The target was a YgiT-type zinc finger protein from Chloroflexota, possibly one domain of a longer chain. Proteins of this class typically hold zinc through cysteine pairs. The binder was an antibody Fv, a VH paired with a VL, and both chains were numbered sequentially. Every structure and outcome here was computed; none has been tested at the bench.

Target sequence: MNEHVCRTCGGPLEAQRVTRLQQYAGHWYLIENVPALVCRQCGEQYFTPDAHDLVVDLVSGGGEPVRTEMVAVYDAERSST

Starting Fv: VH: DVQLQESGPSLVKPSQTLSLTCSVTGDSKKKIHWSWIRKFPGNRLEYMGYVKHSGSTDYNPSLKSRISITRDTSKNQYYLDLNSVTTEDTATYYCANLARYYWGQGTLVTVSA VL: DIVLTQSPATLSVTPGNSVSLSCRASQSVDDELHWYQQKSHESPRLLIKYASYRASGIPSRFRGRGRGTRFRLSINSVETEDFGMYFCQQGTGGPFTFGGGTKLEIK

Backbone model:
Amino acid sequence: MNEHVCRTCGGPLEAQRVTRLQQYAGHWYLIENVPALVCRQCGEQYFTPDAHDLVVDLVSGGGEPVRTEMVAVYDAERSST
Amino acid sequence: DVQLQESGPSLVKPSQTLSLTCSVTGDSKKKIHWSWIRKFPGNRLEYMGYVKHSGSTDYNPSLKSRISITRDTSKNQYYLDLNSVTTEDTATYYCANLARYYWGQGTLVTVSA
Amino acid sequence: DIVLTQSPATLSVTPGNSVSLSCRASQSVDDELHWYQQKSHESPRLLIKYASYRASGIPSRFRGRGRGTRFRLSINSVETEDFGMYFCQQGTGGPFTFGGGTKLEIK
């Protein structure tokens, strides 16, 4: 098991709460305070099944958003003015 | 403790609407979505869409013009309507929840003249 | 759509030997990759969720690994009840998609 070792770089993992950008069913969500293990060396983030289930429960209709934000969307293949 | 059961006709003629019912029993009072998935001959699985407890839907774009998924919360039932079917819609149809990994037993629907 | 490509399509094995099944995604799905087993006339059964976590009741001979676009399911010391179809599924959506499957059969 590698619960305390980063699978990308071998560095130590530290428990943190992070903001997660999540795509689910074609929509984007921002979930604050998600528990994660974060590599202190490379910054890679790892989520347990419980953390994944929490996120999915929130975005699939189990919770109400605390706020909504307008997000500008750009297409890199379109010409500028 | 959650059980899903599909029901409906096993044979549908081309150009008709395929209509199926998913009955959910057990403790499923959470506000979650319920999906329809089908498995074609040759073992290809296709996500068709879901309906949330609120009534909001998400549909696979490949089916968007033909699919309707609805619910009746008083009966704890979820419905699939697929319009204008062809023989290519012959498949085993499952109701499922892909977030909690519940699957019904599946029902084979054959589309044939 | 995120295309999941499973290989091999068929894998013949003598019980007691070990196998490894591949699933490749056309774009990163991070760790949102799940594995299912489906035996004849049964519904899909979850084996591994989020690339590496065994579902409840799944024997330890099943192991998943991977992240991003490359994933593997290993079965150590295959037992006769392990024969059947294996599918990967990406959990990001837009839409949700499944791999084409690997048939595990007796040699």

The site combined a strand carrying R20, Q22, Q23 and Y24, the adjoining A25 and G26, and a helical face with H52, D53, V56, D57 and S60. R7, E44 and P49 lay at its edges. In the starting model, VH H33 contacted Y24, while VH Y50 and D58 packed against A25. VH R100 formed a salt bridge with D57. On VL, D31 hydrogen-bonded to H52, E32 paired with R20, and K49 paired with D53. Y50 packed on H52, Y53 on P49, and R67 bridged to E44. T92 covered Q23, and F96 lay against Y24 and A25.

## Mutant 1: VH I32L, VL Y53K

VH I32 had only marginal contact with target S60, while VL Y53 packed on P49. The double mutant was expected to be a weaker binder than the starting Fv, which remained the baseline. The model gave no reliable placement for either new side chain. Lysine replaced an aromatic ring with a flexible charge, which may have suited P49 poorly.

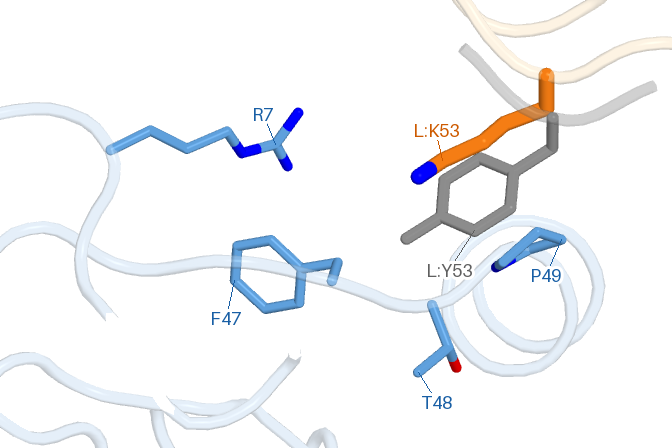
VL Y53K beside target R7, F47, T48 and P49, with the old side chain in gray, the new one in orange and target residues in blue. The close-ups each come from a single predicted structure, whose polar contacts are dashed; a bond that most other predictions lack is treated as absent in the text.

## Mutant 2: VH R100K, VL G91N

VH R100 bridged to target D57, and VL G91 made slight contact with Y24. This pair was expected to be a stronger binder and became the baseline. K100 kept the salt bridge. N91 packed on Y24, and its backbone hydrogen-bonded with that of A25. The asparagine probably helped by offering Y24 a side chain where glycine had none, though the two substitutions were not separated.

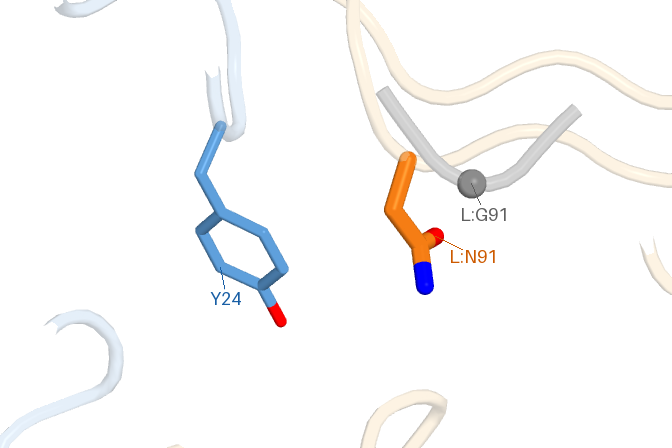
VL G91N beside target Y24.

## Mutant 3: VL D31S, VL F96R

In the baseline, D31 hydrogen-bonded to target H52, and F96 packed on Y24 and A25. The mutant was expected to be a much weaker binder, so the baseline stood. Neither replacement could be placed with confidence. Arginine removed an aromatic surface facing Y24, a likely contributor, but the loss of the acid at 31 could also have mattered.

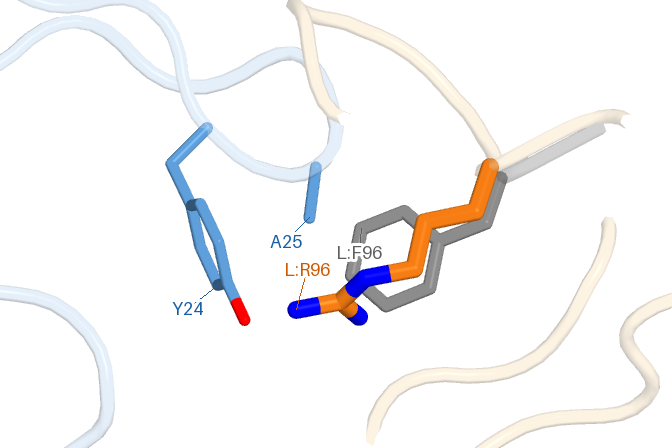
VL F96R, laid onto the earlier design's pose, beside target Y24 and A25.

## Mutant 4: VH Y50V, VH A99V, VL D31K, VL Y50M

VH Y50 grazed target A25, and VH A99 lightly met Y24, V56 and S60. VL D31 hydrogen-bonded to H52; VL Y50 packed on H52 and hydrogen-bonded to D53. Together, the four substitutions were expected to give a weaker binder, and the baseline was unchanged. V99 packed on S60 and M50 still packed on H52, but V50 and K31 held no steady contact. The salt bridges from VL E32 to R20 and VL R67 to E44 also disappeared. Swapping an acid for a base at VL 31, near H52, was probably unfavorable, although its share of the loss is unknown.

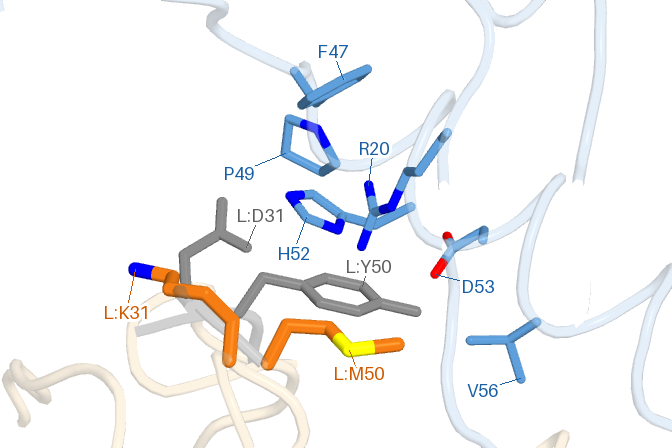
VL Y50M and D31K beside target R20, F47, P49, H52, D53 and V56.

## Mutant 5: VL D31E, VL Y53F

D31 was hydrogen-bonded to target H52. Y53 packed on P49 and hydrogen-bonded to the backbone of F47. The substitutions were expected to make a stronger binder, and both were carried into the new baseline. E31 kept the hydrogen bond and also packed on H52. F53 gave up the F47 bond but stayed on P49. The longer acid at 31 may have helped by reaching more of H52 while keeping its charge.

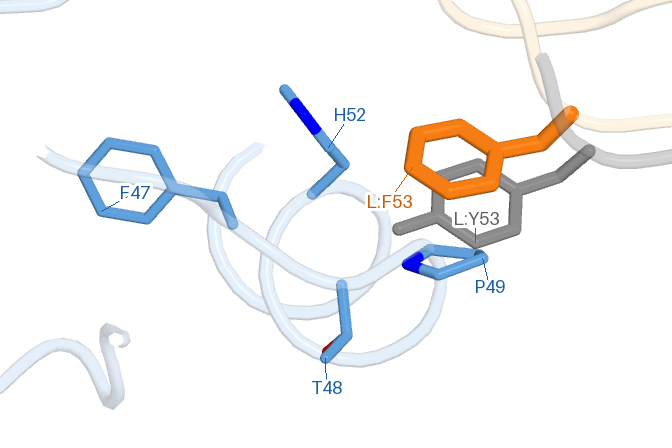
VL Y53F beside target F47, T48, P49 and H52.

## Mutant 6: VL F53L, VL G93N

F53 packed on target P49, and G93 lay close to A25 and G26 with little contact. This mutant was expected to be a much weaker binder; the baseline held. Neither new residue had a dependable position in the model. Leucine is greasy but not aromatic, so the lost ring may have mattered, as may the added bulk at 93.

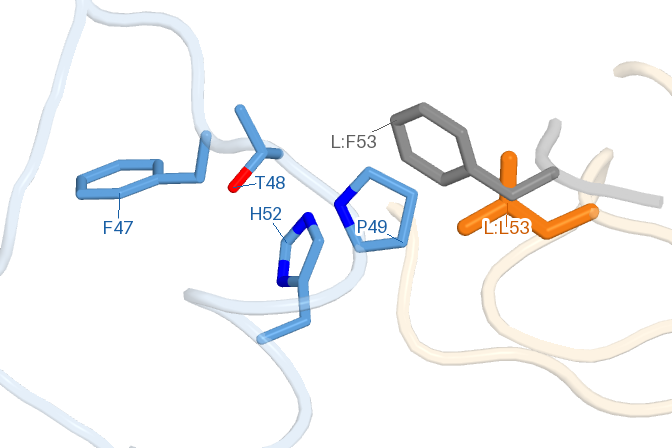
VL F53L beside target F47, T48, P49 and H52.

## Mutant 7: VH A99E, VL Y50K, VL G94N, VL F96A

VH A99 made light contact with target Y24, V56 and S60. VL Y50 packed on H52 and V56 and hydrogen-bonded to D53. G94 skimmed A25 and G26, while F96 packed on Y24 and A25. The quadruple mutant was expected to be a much weaker binder and was set aside. None of the four replacements was confidently placed. Two aromatic side chains were removed at once, a plausible reason for the size of the drop.

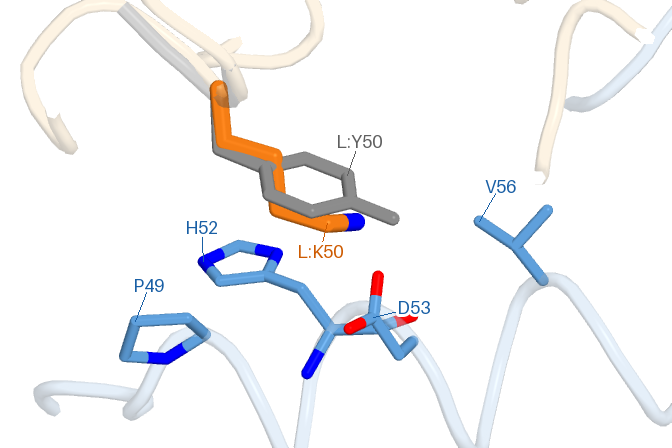
VL Y50K, laid onto the earlier design's pose, beside target P49, H52, D53 and V56.

## Mutant 8: VH D58G, VH K100I, VL E32Q, VL T92Y

VH D58 brushed target A25, and VH K100 bridged to D57. VL E32 bridged to R20. T92 packed on Q23, with backbone hydrogen bonds to A25 and G26. A much weaker binder was expected, and the baseline remained in place. The pose shifted. I100 had no steady contact, Q32 hydrogen-bonded to R20 and Q22, and Y92 touched Q22 and Q23 only lightly. The loss of two charge pairs, with D57 and R20, probably contributed.

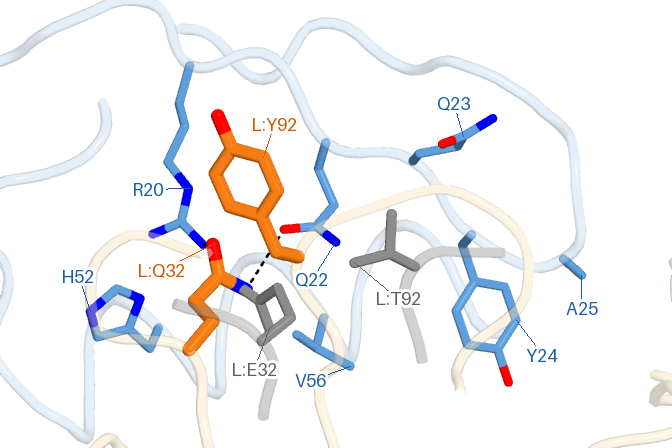
VL E32Q and T92Y beside target R20, Q22, Q23, Y24, A25, H52 and V56.

## Mutant 9: VH H33E, VL T92V

VH H33 hydrogen-bonded to target Y24 and packed on S60; VL T92 lay on Q23 with its backbone bonded to A25 and G26. No clear change in binding was expected, so the baseline was kept. E33 retained the Y24 hydrogen bond, and V92 reproduced all of threonine's listed contacts. Valine is close to threonine in size, which may explain why 92 tolerated it.

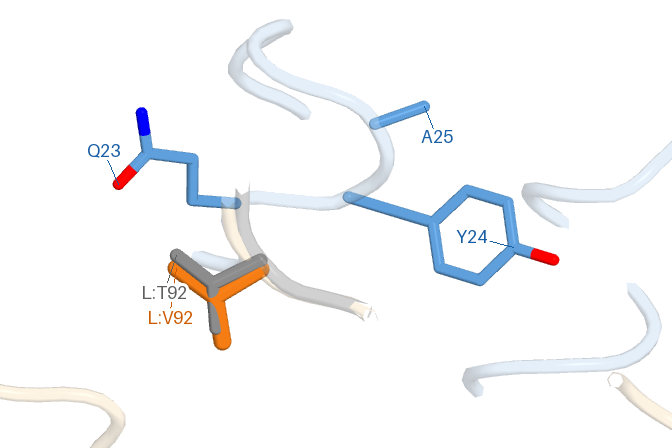
VL T92V beside target Q23, Y24 and A25.

## Mutant 10: VL S52E, VL T92V

S52 had no steady target contact, and T92 made the same Q23, A25 and G26 contacts as before. The mutant was expected to bind about as well as the baseline, which was not replaced. E52 gained a salt bridge with R7, while V92 again matched threonine. E31 lost its hydrogen bond to H52, which may have offset the new charge pair.

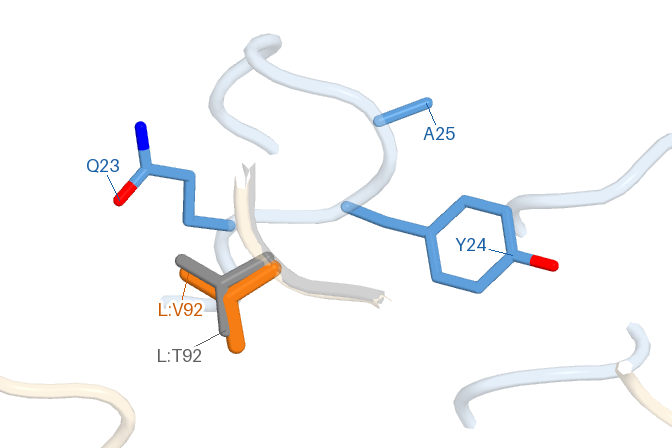
VL T92V, from the mutant that also carried S52E, beside target Q23, Y24 and A25.

## Mutant 11: VH Y50V, VL F53I

VH Y50 made slight contact with target A25, and VL F53 packed on P49. The pair was expected to be a weaker binder, leaving the baseline as it was. I53 still packed on P49, but V50 had no steady contact, and VH H33 exchanged its Y24 hydrogen bond for one to the backbone of S60. Both substitutions removed an aromatic ring, a possible common cause.

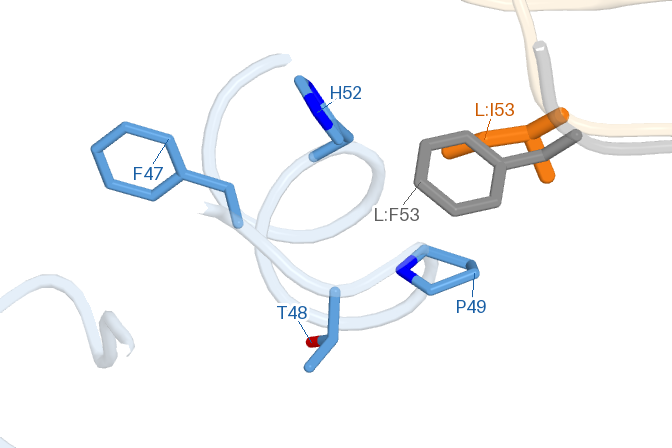
VL F53I beside target F47, T48, P49 and H52.

## Mutant 12: VH K100R, VL E31Y, VL F53Y, VL N91G

VH K100 bridged to target D57. VL E31 hydrogen-bonded to and packed on H52, F53 packed on P49, and N91 packed on Y24. The combination was expected to be a much weaker binder, so none of it was carried forward. R100 kept its salt bridge, and Y53 regained the hydrogen bond to the F47 backbone. Y31 still packed on H52 but lost the hydrogen bond, and G91 barely met Y24. Losing the acid at 31 and the side chain at 91 may have outweighed the contacts retained.

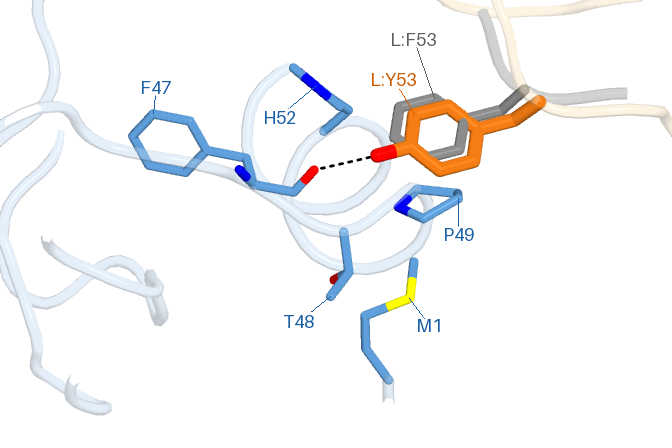
VL F53Y beside target M1, F47, T48, P49 and H52.

## Mutant 13: VH Y50F, VH K52R, VH D58W, VL T92R

VH Y50 and D58 each touched target A25 lightly, and VH K52 packed on S60 and G61. VL T92 covered Q23. The four together were expected to make a much weaker binder; the baseline stayed. The pose shifted despite new contacts: F50 with Y24 and A25, R52 with Y29 and the V59 backbone, and W58 with A25 and H27. R92 sat near R20, and this like-charge proximity was probably unfavorable.

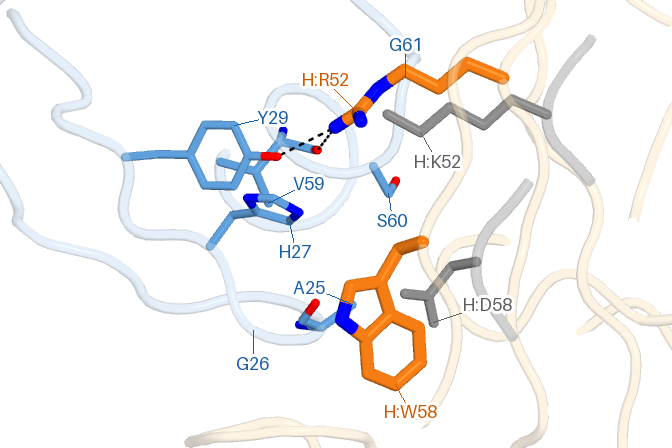
VH K52R and D58W beside target A25, G26, H27, Y29, V59, S60 and G61.

## Mutant 14: VH H33E, VH K52R, VL S52E, VL G94S

VH H33 hydrogen-bonded to target Y24 and packed on S60, where VH K52 also packed. VL S52 had no steady contact, and G94 barely reached A25. The quadruple mutant was expected to be a stronger binder, and all four substitutions joined the baseline. E33 bonded to and packed on Y24, R52 hydrogen-bonded to the V59 backbone, E52 bridged to R7, and S94 packed on A25. The opposite charges of E52 and R7 probably helped, but no single substitution can take the credit.

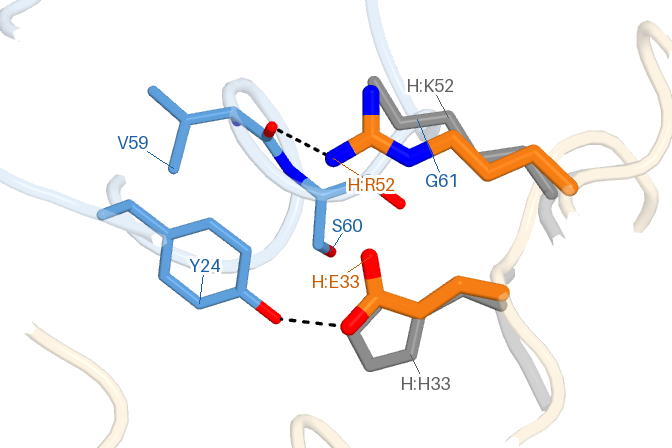
VH K52R and H33E beside target Y24, V59, S60 and G61.

## Mutant 15: VH I32N, VL E32D

VH I32 only grazed target S60 and G61, while VL E32 bridged to R20. This mutant was expected to be a stronger binder and became the baseline. D32 kept the salt bridge and added a hydrogen bond to Q22. N32 made no steady contact, so its own effect remained unexplained. Keeping the acid opposite R20 was probably important.

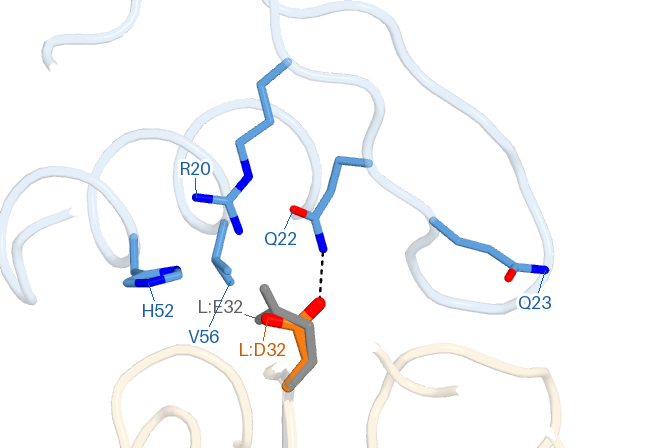
VL E32D beside target R20, Q22, Q23, H52 and V56.

## Mutant 16: VL Y50Q, VL S94M

Y50 packed on target H52, D53 and V56 and hydrogen-bonded to D53; S94 packed on A25. The pair was expected to be a weaker binder, and the baseline was retained. Q50 bonded to and packed on H52 but lost its contacts with D53 and V56. M94 stayed on A25. The smaller, non-aromatic glutamine probably covered less of the helix.

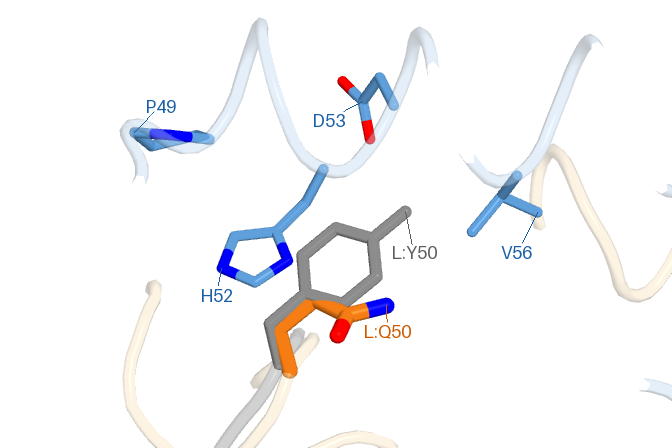
VL Y50Q beside target P49, H52, D53 and V56.

## Mutant 17: VL F53K, VL T92N

F53 packed on target P49, and T92 packed on Q23 with backbone hydrogen bonds to A25 and G26. The mutant was expected to be a weaker binder, so the baseline did not change. Both new residues kept the listed contacts of the old ones, which therefore do not explain the loss. VL R65 did come near R7, a like-charge approach that may have contributed.

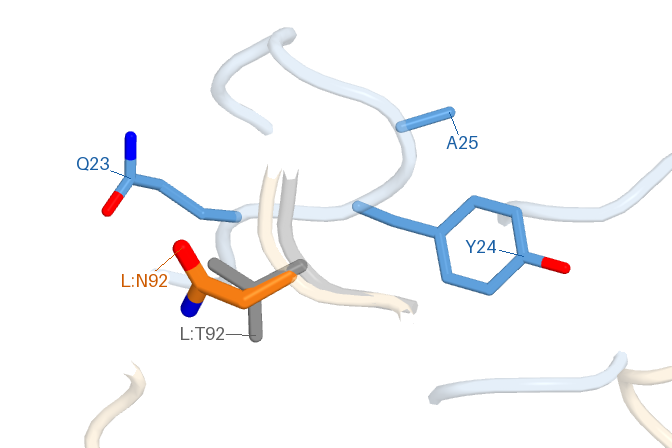
VL T92N beside target Q23, Y24 and A25.

## Final design

The best design was mutant 15, expected to be a much stronger binder than the starting Fv. It carried VH I32N/H33E/K52R/R100K and VL D31E/E32D/S52E/Y53F/G91N/G94S.

Final Fv: VH: DVQLQESGPSLVKPSQTLSLTCSVTGDSKKKNEWSWIRKFPGNRLEYMGYVRHSGSTDYNPSLKSRISITRDTSKNQYYLDLNSVTTEDTATYYCANLAKYYWGQGTLVTVSA VL: DIVLTQSPATLSVTPGNSVSLSCRASQSVDEDLHWYQQKSHESPRLLIKYAEFRASGIPSRFRGRGRGTRFRLSINSVETEDFGMYFCQQNTGSPFTFGGGTKLEIK

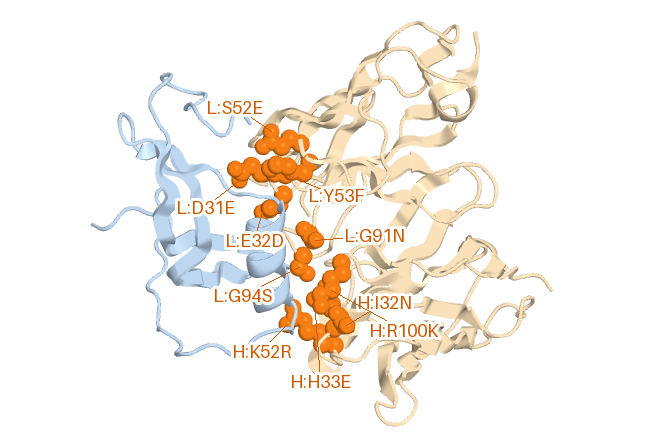
The whole final complex, with the target in pale blue, the binder in pale orange and side chains that differ from the start as orange spheres.

## What this target wants from a binder

The predictions favored a VL-centered interface with matched charges around an aromatic core. Acids suited VL 31, beside H52, and VL 32, opposite R20; every non-acidic replacement there came in a weaker mutant. A base at VH 100 faced D57, and the one uncharged replacement, isoleucine, accompanied a large loss. VL K49 and R67, never varied, paired with D53 and E44.

Aromatic side chains were favored at VL 50 against the helix, VL 53 on P49 and VL 96 against Y24 and A25. Phenylalanine at 53 was in the best design, but its advantage over tyrosine was never isolated. VL 92 accepted threonine or valine, while tyrosine, arginine and asparagine all appeared in weaker mutants. Asparagine at VL 91 and serine at VL 94 accompanied gains, as did VH E33 and R52 and VL E52. However, E33 and E52 had each shown no clear benefit in an earlier pair, and R52 had also appeared in a much weaker mutant.

The predictions advised against placing bases near R20, removing the aromatic residues that cover the helix and Y24, or replacing VH Y50 with valine. Because substitutions were always tested in groups, these are preferences to test one at a time, not settled rules.